# Recognition of an RHS repeat protein by a nanobody

The target, an RHS repeat protein from Bacteroidales, or possibly one domain of it: MDRLVKVTDTEGNVTTSVYDMGDRRTEVNHPASGITTFTYDALGNVITKQTANLKKEGKTINYEYDYGRLAAINYPDHPENNVKYHYGGINSSYNRIGRLMLREDGSGAIEYYYGKMGEVLKTVRTLIVPNQAVATYITQWKYDSHNRLLEMIYPDEEKVTYGYNLGGR

The starting binder, a nanobody (VHH) of 117 residues: QVQLVESGGGLVQAGDSLRLSCAASGRTDSILILGWFRQAPGKERERVASIQSRLGTTDYADSVKGRFTISRDNAKRTLYLQMNTLKPEDTAVYYCAAFLLGGLPYWGQGTQVTVSS

Predicted complex (target, then binder):
């Protein structure tokens, strides 16, 4: 049936874990944080996490998936920390088809731009700032013909250049 | 491009309520945040309230917290600011703004709110 595991650290703190027959962790009991439980979908993806504090409220952290890819994390007590992941559909530009194109959370958003081999060429970070609505930061990467990083260009235009020998290092 | 049109401003007395509307049109799918800003004569423009377009998270300036409520109607592409318990200090031109992914904001033309004592 379920499998119990105990781990004692060097200071004598005991953490116990319970695993189901599919070797998925359903419970962790840590002395400092109490009992945390997890549920899973049929594919083995975690769909809920419930800390001891959330159990007192009858609430869970919820994970949503889109074709097996993480699409949202919903924090019931702190929805300002919610995260959404958007993946490129069939009509996407910038080689985004099937890839992460936009991550949104309470701090703002990150957009991803890809080359033909799936390498990240550019990110555009749009941050929400308290006294201004947004601040935008662009980071860019350039690659050689073997898809190895040649150059990283930071938002302040500082460049980091990489060199490689014939061994591909 | 995004176009924003405010309405609902006017002259009211202290303690009154007023609701501002902002109709958004154009390419609204790139909007990250919608917001209300205000500018009183001789002062800098300040943020009043904002709402994240997809996440729905709201944020308010301390001076209006508890009195003002930002909301939106997705079907009508309209942003609202409900202003309760108005004070003379709330007198300003109110602007609707849309802040897009990776871009500069778009602003409406503004609507005057005047609160007499």
């Amino acid at each position: 049936m379920d499998r119990l595991v105990k781990v004692t650290d060097t200071e004598g703190n005991v953490t116990t874990s319970v695993y189901d027959m599919g070797d998925r962790r359903t419970e962790v009991n840590h002395p400092a944080s109490g009992i945390t439980t997890f549920t899973y979908d049929a594919l083995g993806n975690v769909i809920t996490k419930q800390t001891a504090n959330l159990k007192k409220e009858g609430k869970t952290i919820n994970y949503e998936y889109d074709y097996g890819r993480l699409a949202a994390i919903n924090y019931p007590d702190h929805p300002e920390n919610n995260v959404k992941y958007h993946y490129g559909g069939i009509n996407s530009s910038y080689n985004r088809i099937g890839r992460l194109m936009l991550r949104e959370d309470g701090s703002g958003a990150i957009e991803y731009y890809y080359g033909k081999m799936g390498e990240v060429l550019k990110t555009v970070r749009t941050l929400i700032v308290p006294n201004q609505a947004v601040a935008t930061y662009i980071t860019q990467w350039k690659y050689d013909s073997h898809n190895r990083l040649l150059e990283m260009i930071y938002p302040d235009e500082e460049k980091v250049t990489y060199g490689y020998n014939l061994g591909g290092r | 491009q995004v176009q924003l049109v405010e309405s609902g401003g006017g002259l009211v007395q202290a303690g009154d309520s007023l609701r501002l509307s902002c109709a958004a049109s154009g390419r609204t799918d790139s909007i990250l945040i919608l917001g209300w800003f205000r500018q009183a004569p001789g002062k800098e423009r300040e943020r009043v309230a904002s709402i994240q377009s997809r996440l729905g998270t709201t944020d308010y300036a301390d001076s209006v917290k508890g009195r003002f409520t930002i909301s939106r109607d997705n079907a009508k592409r309209t942003l609202y600011l409900q202003m309760n318990t108005l004070k003379p200090e709330d007198t300003a031109v109110y602007y609707c703004a849309a802040f897009l992914l990776g871009g500069l904001p778009y602003w409406g033309q503004g609507t005057q709110v005047t609160v007499s004592s």

The site lay mostly on the target's β-strands and adjoining loops. It combined charged residues (E80, K84, E104, E111) with a largely nonpolar surface (L102, G108, T126, I128, A133, V134). The nanobody met it with L32 and I33 of CDR1, Q52, R54, L55 and T57 of CDR2, F99, L101 and G102 of CDR3, and the framework residue R47. Numbering runs sequentially along each chain and follows no antibody scheme.

All structures and binding effects described here were computed, and only experiments could confirm them. Each trial made substitutions in the best binder so far, called the parent, and was compared with it.

## The three loops against the strands

Trial 1, L32I+R54L, was predicted to bind far worse than the starting design. In the parent, L32 had rested on target G108 and T126, while R54 formed a salt bridge with target E104. The variant could not be placed reliably on the target. Leucine cannot pair with a carboxylate, and isoleucine moves a branch next to the backbone, so either substitution could have been responsible.

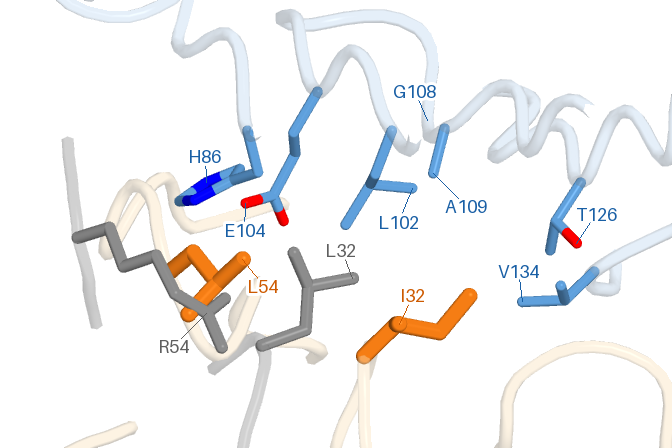
L32I+R54L, with old side chains in gray, new ones in orange, and target residues including E104, G108 and T126 in blue. The close-ups each come from a single predicted structure, whose polar contacts are dashed; the text goes by what most predictions agree on, which may be fewer bonds.

In trial 2, L32M+G102R came out far behind in the prediction. Methionine kept position 32 nonpolar, but arginine put a long, charged side chain on the CDR3 residue whose backbone had hydrogen-bonded to target T126. No dependable binding geometry emerged. G102R was chemically the more drastic change, although the pair left its share uncertain.

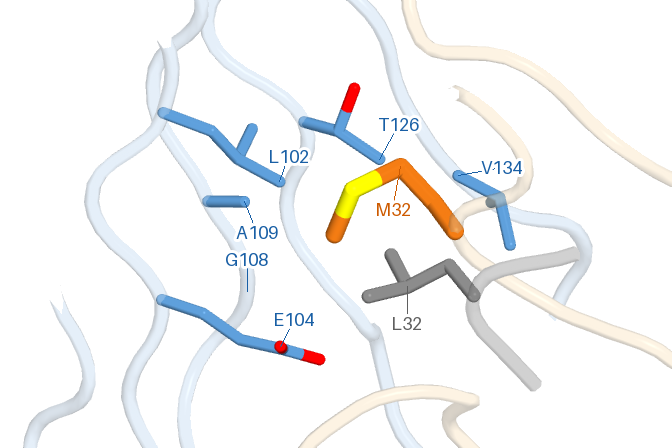
L32M beside target L102, G108, A109 and T126.

G102A+G103L, in trial 3, scored far below the parent. Next to the backbone bond from G102 to target T126, binder G103 had only grazed target V134 and T136. The variant's contacts remained uncertain. Consecutive glycines allow turns that other residues adopt poorly, so replacing both may have distorted CDR3 or crowded it against the strands.

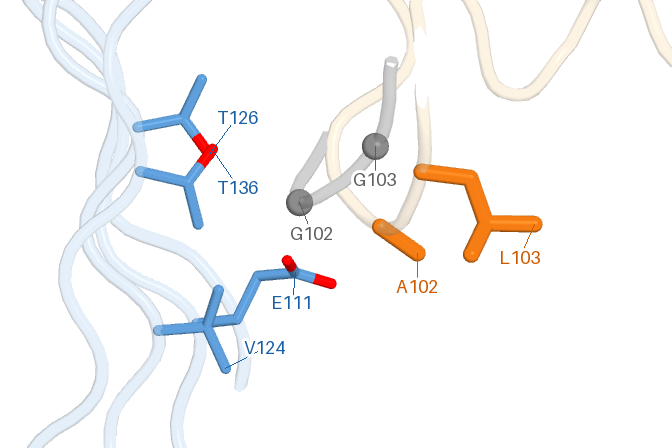
G102A+G103L laid onto the parent's pose, with target E111, V124, T126 and T136.

Trial 4 introduced T57Y+L101R and was expected to reduce affinity sharply. Binder T57 had lain against target E80, and binder L101 against target L102 and E111. An arginine might in principle pair with E111, but the model found no convincing complex. Lost leucine packing and the bulk of tyrosine were both plausible causes.

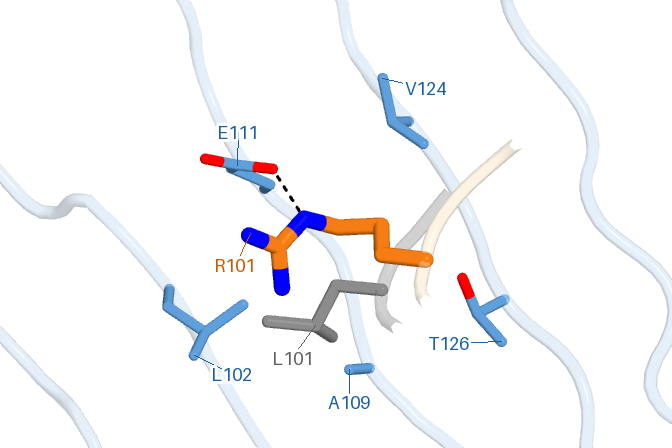
L101R near target L102, A109 and E111.

With L55W+G102H, trial 5 was predicted to impair binding severely. The parent's L55 had fitted against target K84, E104 and D105, and its G102 had approached target T126 through the backbone. Both positions now carried rigid rings, and the nanobody's placement became uncertain. Either ring may have needed more room than the surface offered.

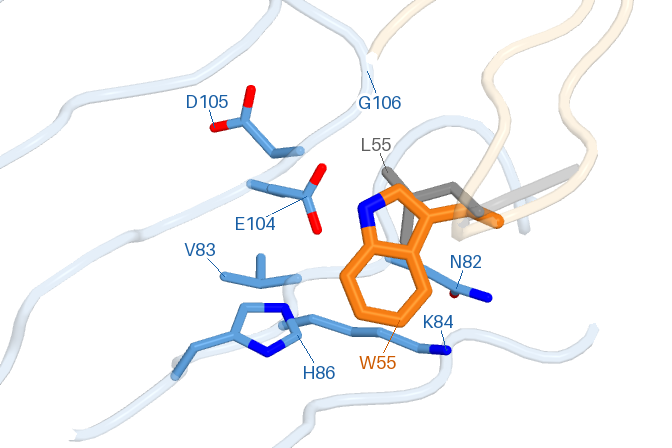
L55W superimposed on the parent's pose, among target N82, K84, E104 and D105.

## Binder Q52 and the CDR3 turn

Trial 6 made the single substitution Q52S, which came out far behind in the prediction. Glutamine had reached from CDR2 to hydrogen-bond with the backbone of target D105 while also lying against target I128. With serine, no reliable arrangement was found. Serine can form hydrogen bonds too, but it was probably too short to serve both parts of the site.

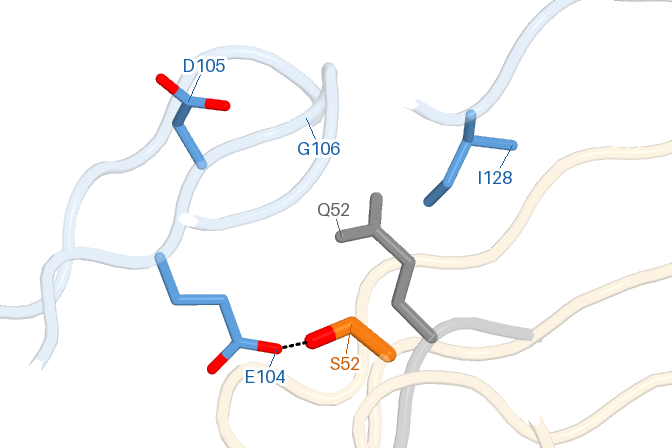
Q52S with target E104, D105, G106 and I128.

The L101F+G102L variant of trial 7 was predicted to bind much worse. It enlarged both the side chain that had touched target L102 and E111 and the glycine that had bonded to target T126. Its new contacts could not be established. Added nonpolar surface helps only where it fits, and this part of CDR3 may have had little space to spare.

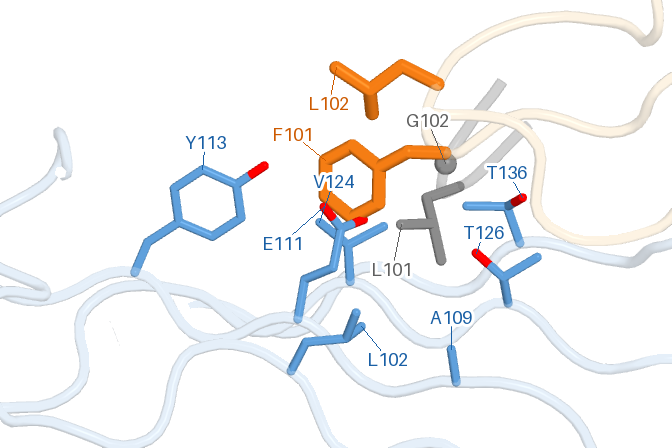
L101F+G102L laid onto the parent's pose, near target L102, E111, Y113 and T126.

In trial 8, G102I alone scored far below the parent. A complex with a backbone hydrogen bond to target T126 gave way to one with no well-defined geometry. Here a change at binder position 102 was sufficient by itself. Together with the earlier arginine, alanine, histidine and leucine variants, this suggested a need for glycine's small size or backbone freedom.

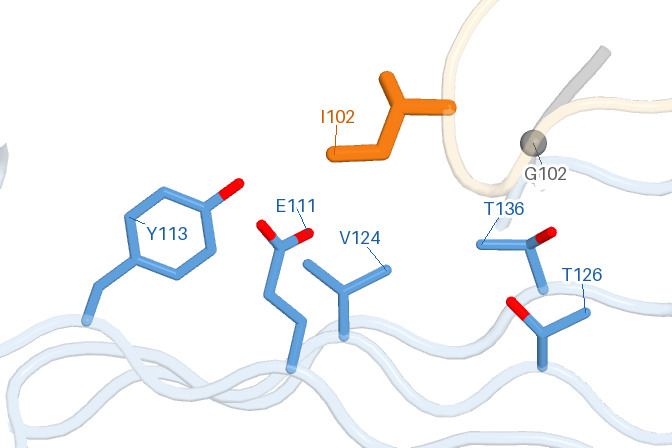
G102I beside target E111, Y113, V124, T126 and T136.

Trial 9, I33P+L101I, was expected to reduce affinity greatly. Binder I33 had covered target I128, and binder L101 had met target L102 and E111, but the variant had no trustworthy placement. Proline restricts the backbone and removes its amide hydrogen, which may have disturbed the end of CDR1. Its effect could not be separated from the altered branching at position 101.

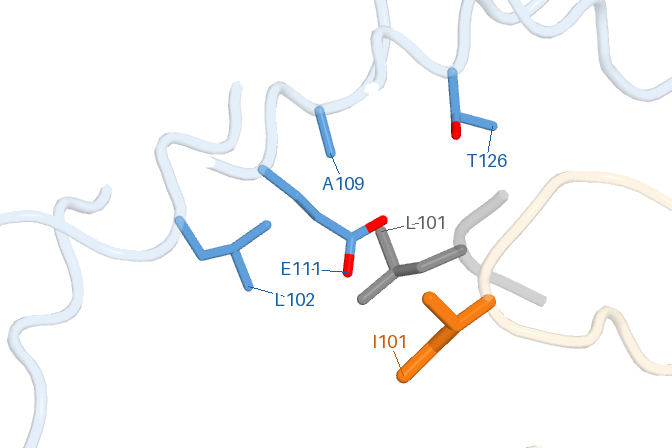
L101I superimposed on the parent's pose, with target L102, A109, E111 and T126.

G103A, tested in trial 10, was predicted to impair binding, so the starting design remained the parent. Glycine had brushed target V134 and T136, whereas alanine made no lasting contact. Binder G102 lost its bond to target T126, F99 left target A133, and L32 exchanged target G108 for L102. Binder R47 gained bonds to the backbone of target V129 and Q132, apparently without compensating. One methyl group may thus have acted by reshaping the loop around it.

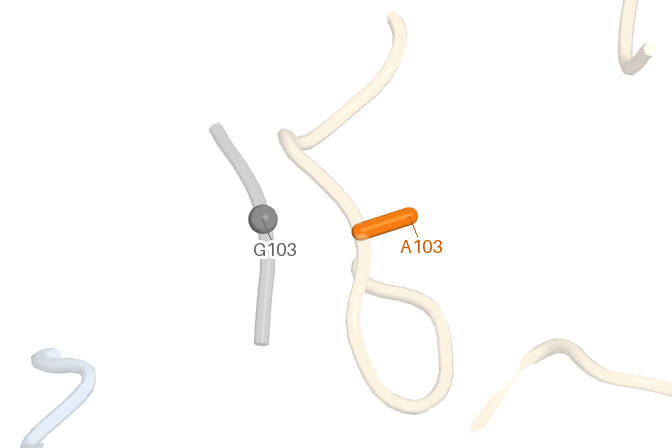
G103A, with no target residue close enough to be drawn.

## The rim of the interface and CDR3 packing

Trial 11, S30R, was predicted to improve binding. Serine in CDR1 had made no steady contact, whereas arginine reached target E111 and formed a salt bridge. Binder Q52 also gained packing against target G106. The long, positive side chain probably helped by engaging an acidic residue without displacing existing contacts. S30R was carried forward in the new parent.

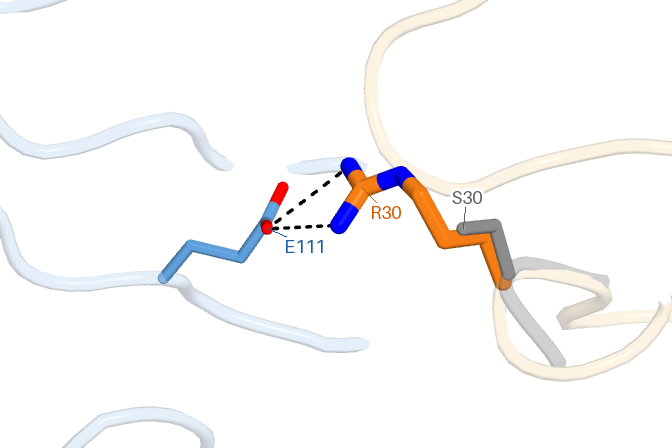
S30R and target E111.

In trial 12, F99L+L101I scored below the S30R parent. Phenylalanine had covered target A133 and V134, but leucine reached only V134, while I101 kept both target partners, L102 and E111. Binder L32 gained contact with target E104 and A109, and Q52 lost its packing on target G106 and I128. Both substitutions preserved nonpolar character, which suggested that shape and reach also mattered.

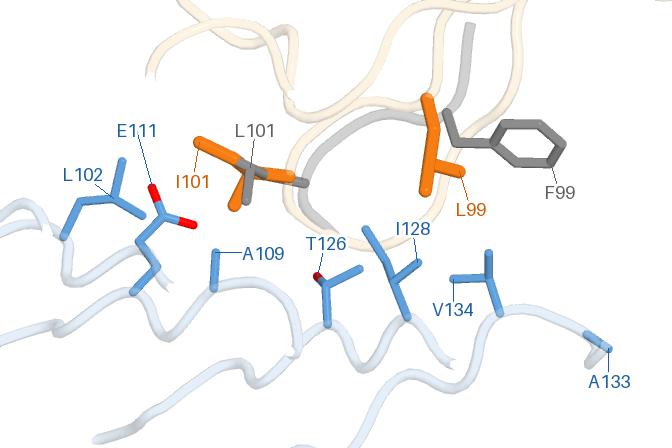
F99L+L101I with target residues including L102, E111, A133 and V134.

The T57H+F99E pair of trial 13 came out far behind in the prediction. Threonine had touched target E80 and phenylalanine had lain over target A133 and V134; the variant yielded no credible complex. Burying a carboxylate against nonpolar side chains is generally costly, which made F99E a reasonable suspect, although the histidine could also have contributed.

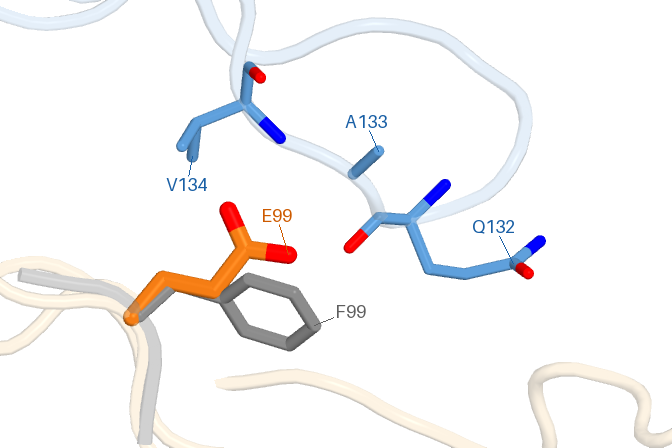
F99E laid onto the parent's pose, beside target Q132, A133 and V134.

Trial 14 combined S53A+P105L and was expected to enhance affinity. Neither position, in CDR2 and CDR3 respectively, held a steady target contact before or after, yet the nanobody shifted on the site. Binder L32 moved from target G108 and T126 to L102 and A109, R47 gained a bond to the backbone of target V129, and R30 lost its salt bridge with target E111. These contacts did not clearly explain the gain, which may have arisen from altered loop conformations. Both substitutions joined S30R in the parent.

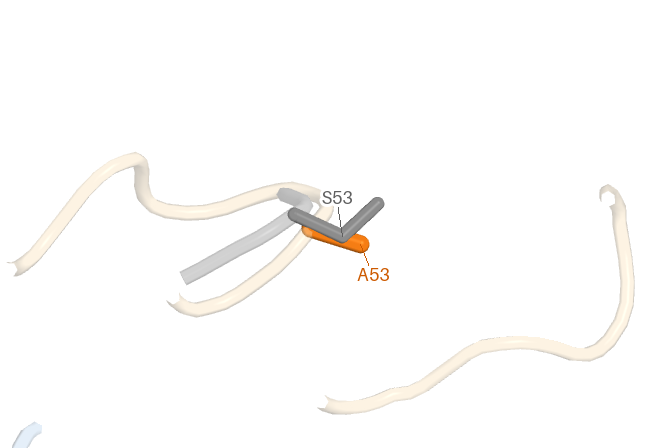
S53A, with no target residue near enough to be shown.

## CDR2 and the surface around target E104

Q52Y, in trial 15, was predicted to bind worse than this parent. Glutamine had bonded to the backbone of target D105 and touched G106 and I128. Tyrosine instead bonded to the backbone of target I128 and lay against G108, L127 and I128. Binder I33 gained contact with target T126, L127 and V134, while R47 lost its bond to target V129. The extra packing seemingly did not make up for the original hydrogen bonds.

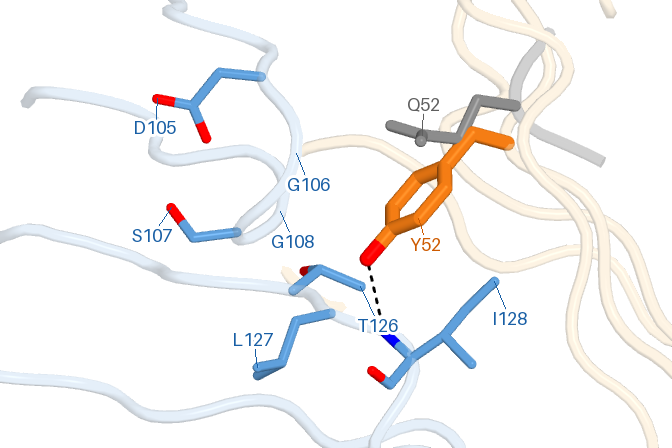
Q52Y among target D105, G106, G108, L127 and I128.

Trial 16, R54S+L55V, came out behind in the prediction. Serine replaced the salt bridge to target E104 with hydrogen bonds to target K84 and E104, and its backbone also bonded to K84. Valine still touched those residues but lost leucine's contacts with target N82 and D105. Neutral hydrogen bonds may have been a poor exchange for the charge pair, or the shorter valine may have covered too little surface.

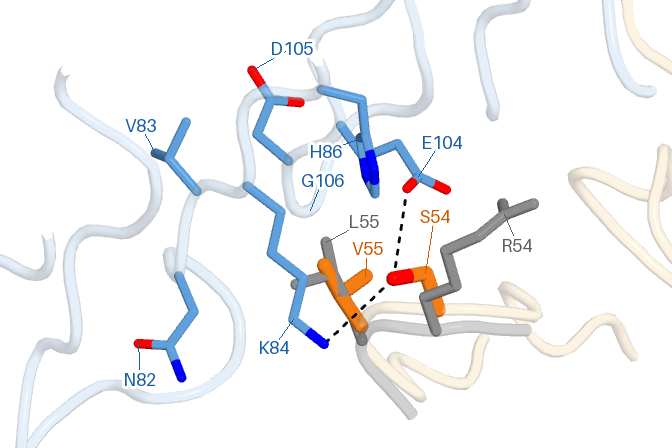
R54S+L55V beside target N82, K84, E104 and D105.

In trial 17, L55H+L101H was predicted to impair binding heavily. One leucine had rested on target N82, K84, E104 and D105, the other on target L102 and E111, and the variant could not be positioned with confidence. Although most of those partners were polar, lysine and glutamate also offer methylene groups for packing. Flat, polar histidine may have suited one or both surfaces less well than leucine.

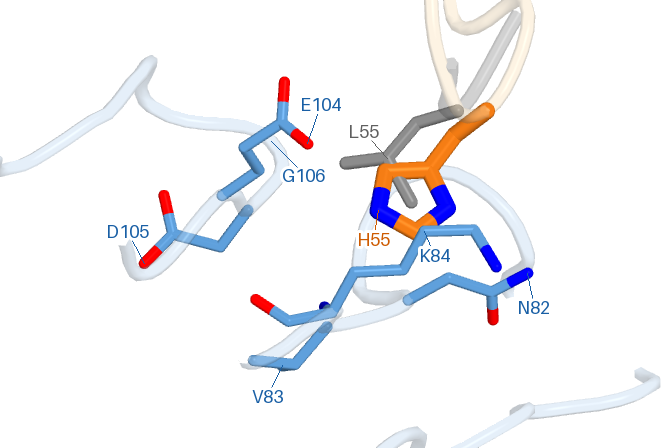
L55H superimposed on the parent's pose, with target N82, K84, E104 and D105.

Trial 18, Q52Y+F99I, scored far below the parent. The nanobody shifted, and Y52 touched target G106 and bonded to its backbone, replacing glutamine's bond to target D105. I99 retained contact with target V134. Binder R30 regained its salt bridge with target E111, L32 exchanged target L102 for T126, and the R54 backbone bonded to target K84. However, binder R47 lost its bonds to target V129 and Q132. The larger setback than with Q52Y alone suggested an added cost from F99I, at least alongside tyrosine.

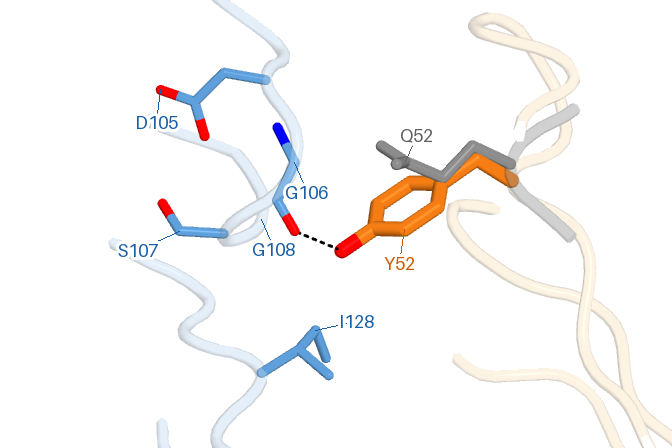
Q52Y near target D105, G106, S107, G108 and I128.

## The interface as a whole

The best design was that of trial 14, carrying S30R+S53A+P105L. It was predicted to bind far better than the starting nanobody, and its interface was modelled with confidence.

Its sequence: QVQLVESGGGLVQAGDSLRLSCAASGRTDRILILGWFRQAPGKERERVASIQARLGTTDYADSVKGRFTISRDNAKRTLYLQMNTLKPEDTAVYYCAAFLLGGLLYWGQGTQVTVSS

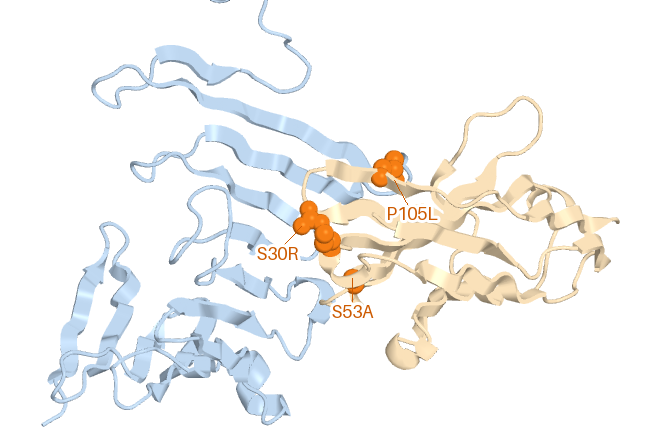
The whole final complex, with the target in pale blue, the binder in pale orange, and side chains that differ from the start as orange spheres.

In this complex, the backbone of binder G102 bonded to target E111, and binder D59 joined I33 against target I128. The framework also took part: F37 rested on target A133, R47 bonded to the backbone of target V129 and Q132, and D62 bonded to target N131.

The predictions favored a CDR2 with glutamine at 52 to reach the backbone of target D105, arginine at 54 to pair with target E104, and leucine at 55 to pack beside it. They also favored keeping the nonpolar shapes of binder L32, I33, F99 and L101, and glycine at both 102 and 103. The evidence was most direct at 52, 102 and 103, since the others were changed only in pairs.

Predicted gains came from binder positions that had lacked steady target contacts: arginine at 30, although its salt bridge did not persist, and alanine at 53 together with leucine at 105. The predictions argued against adding side chains to the CDR3 glycines, exchanging Q52 for a short or aromatic residue, and, less certainly, putting charged or polar groups in place of the binder's nonpolar contacts.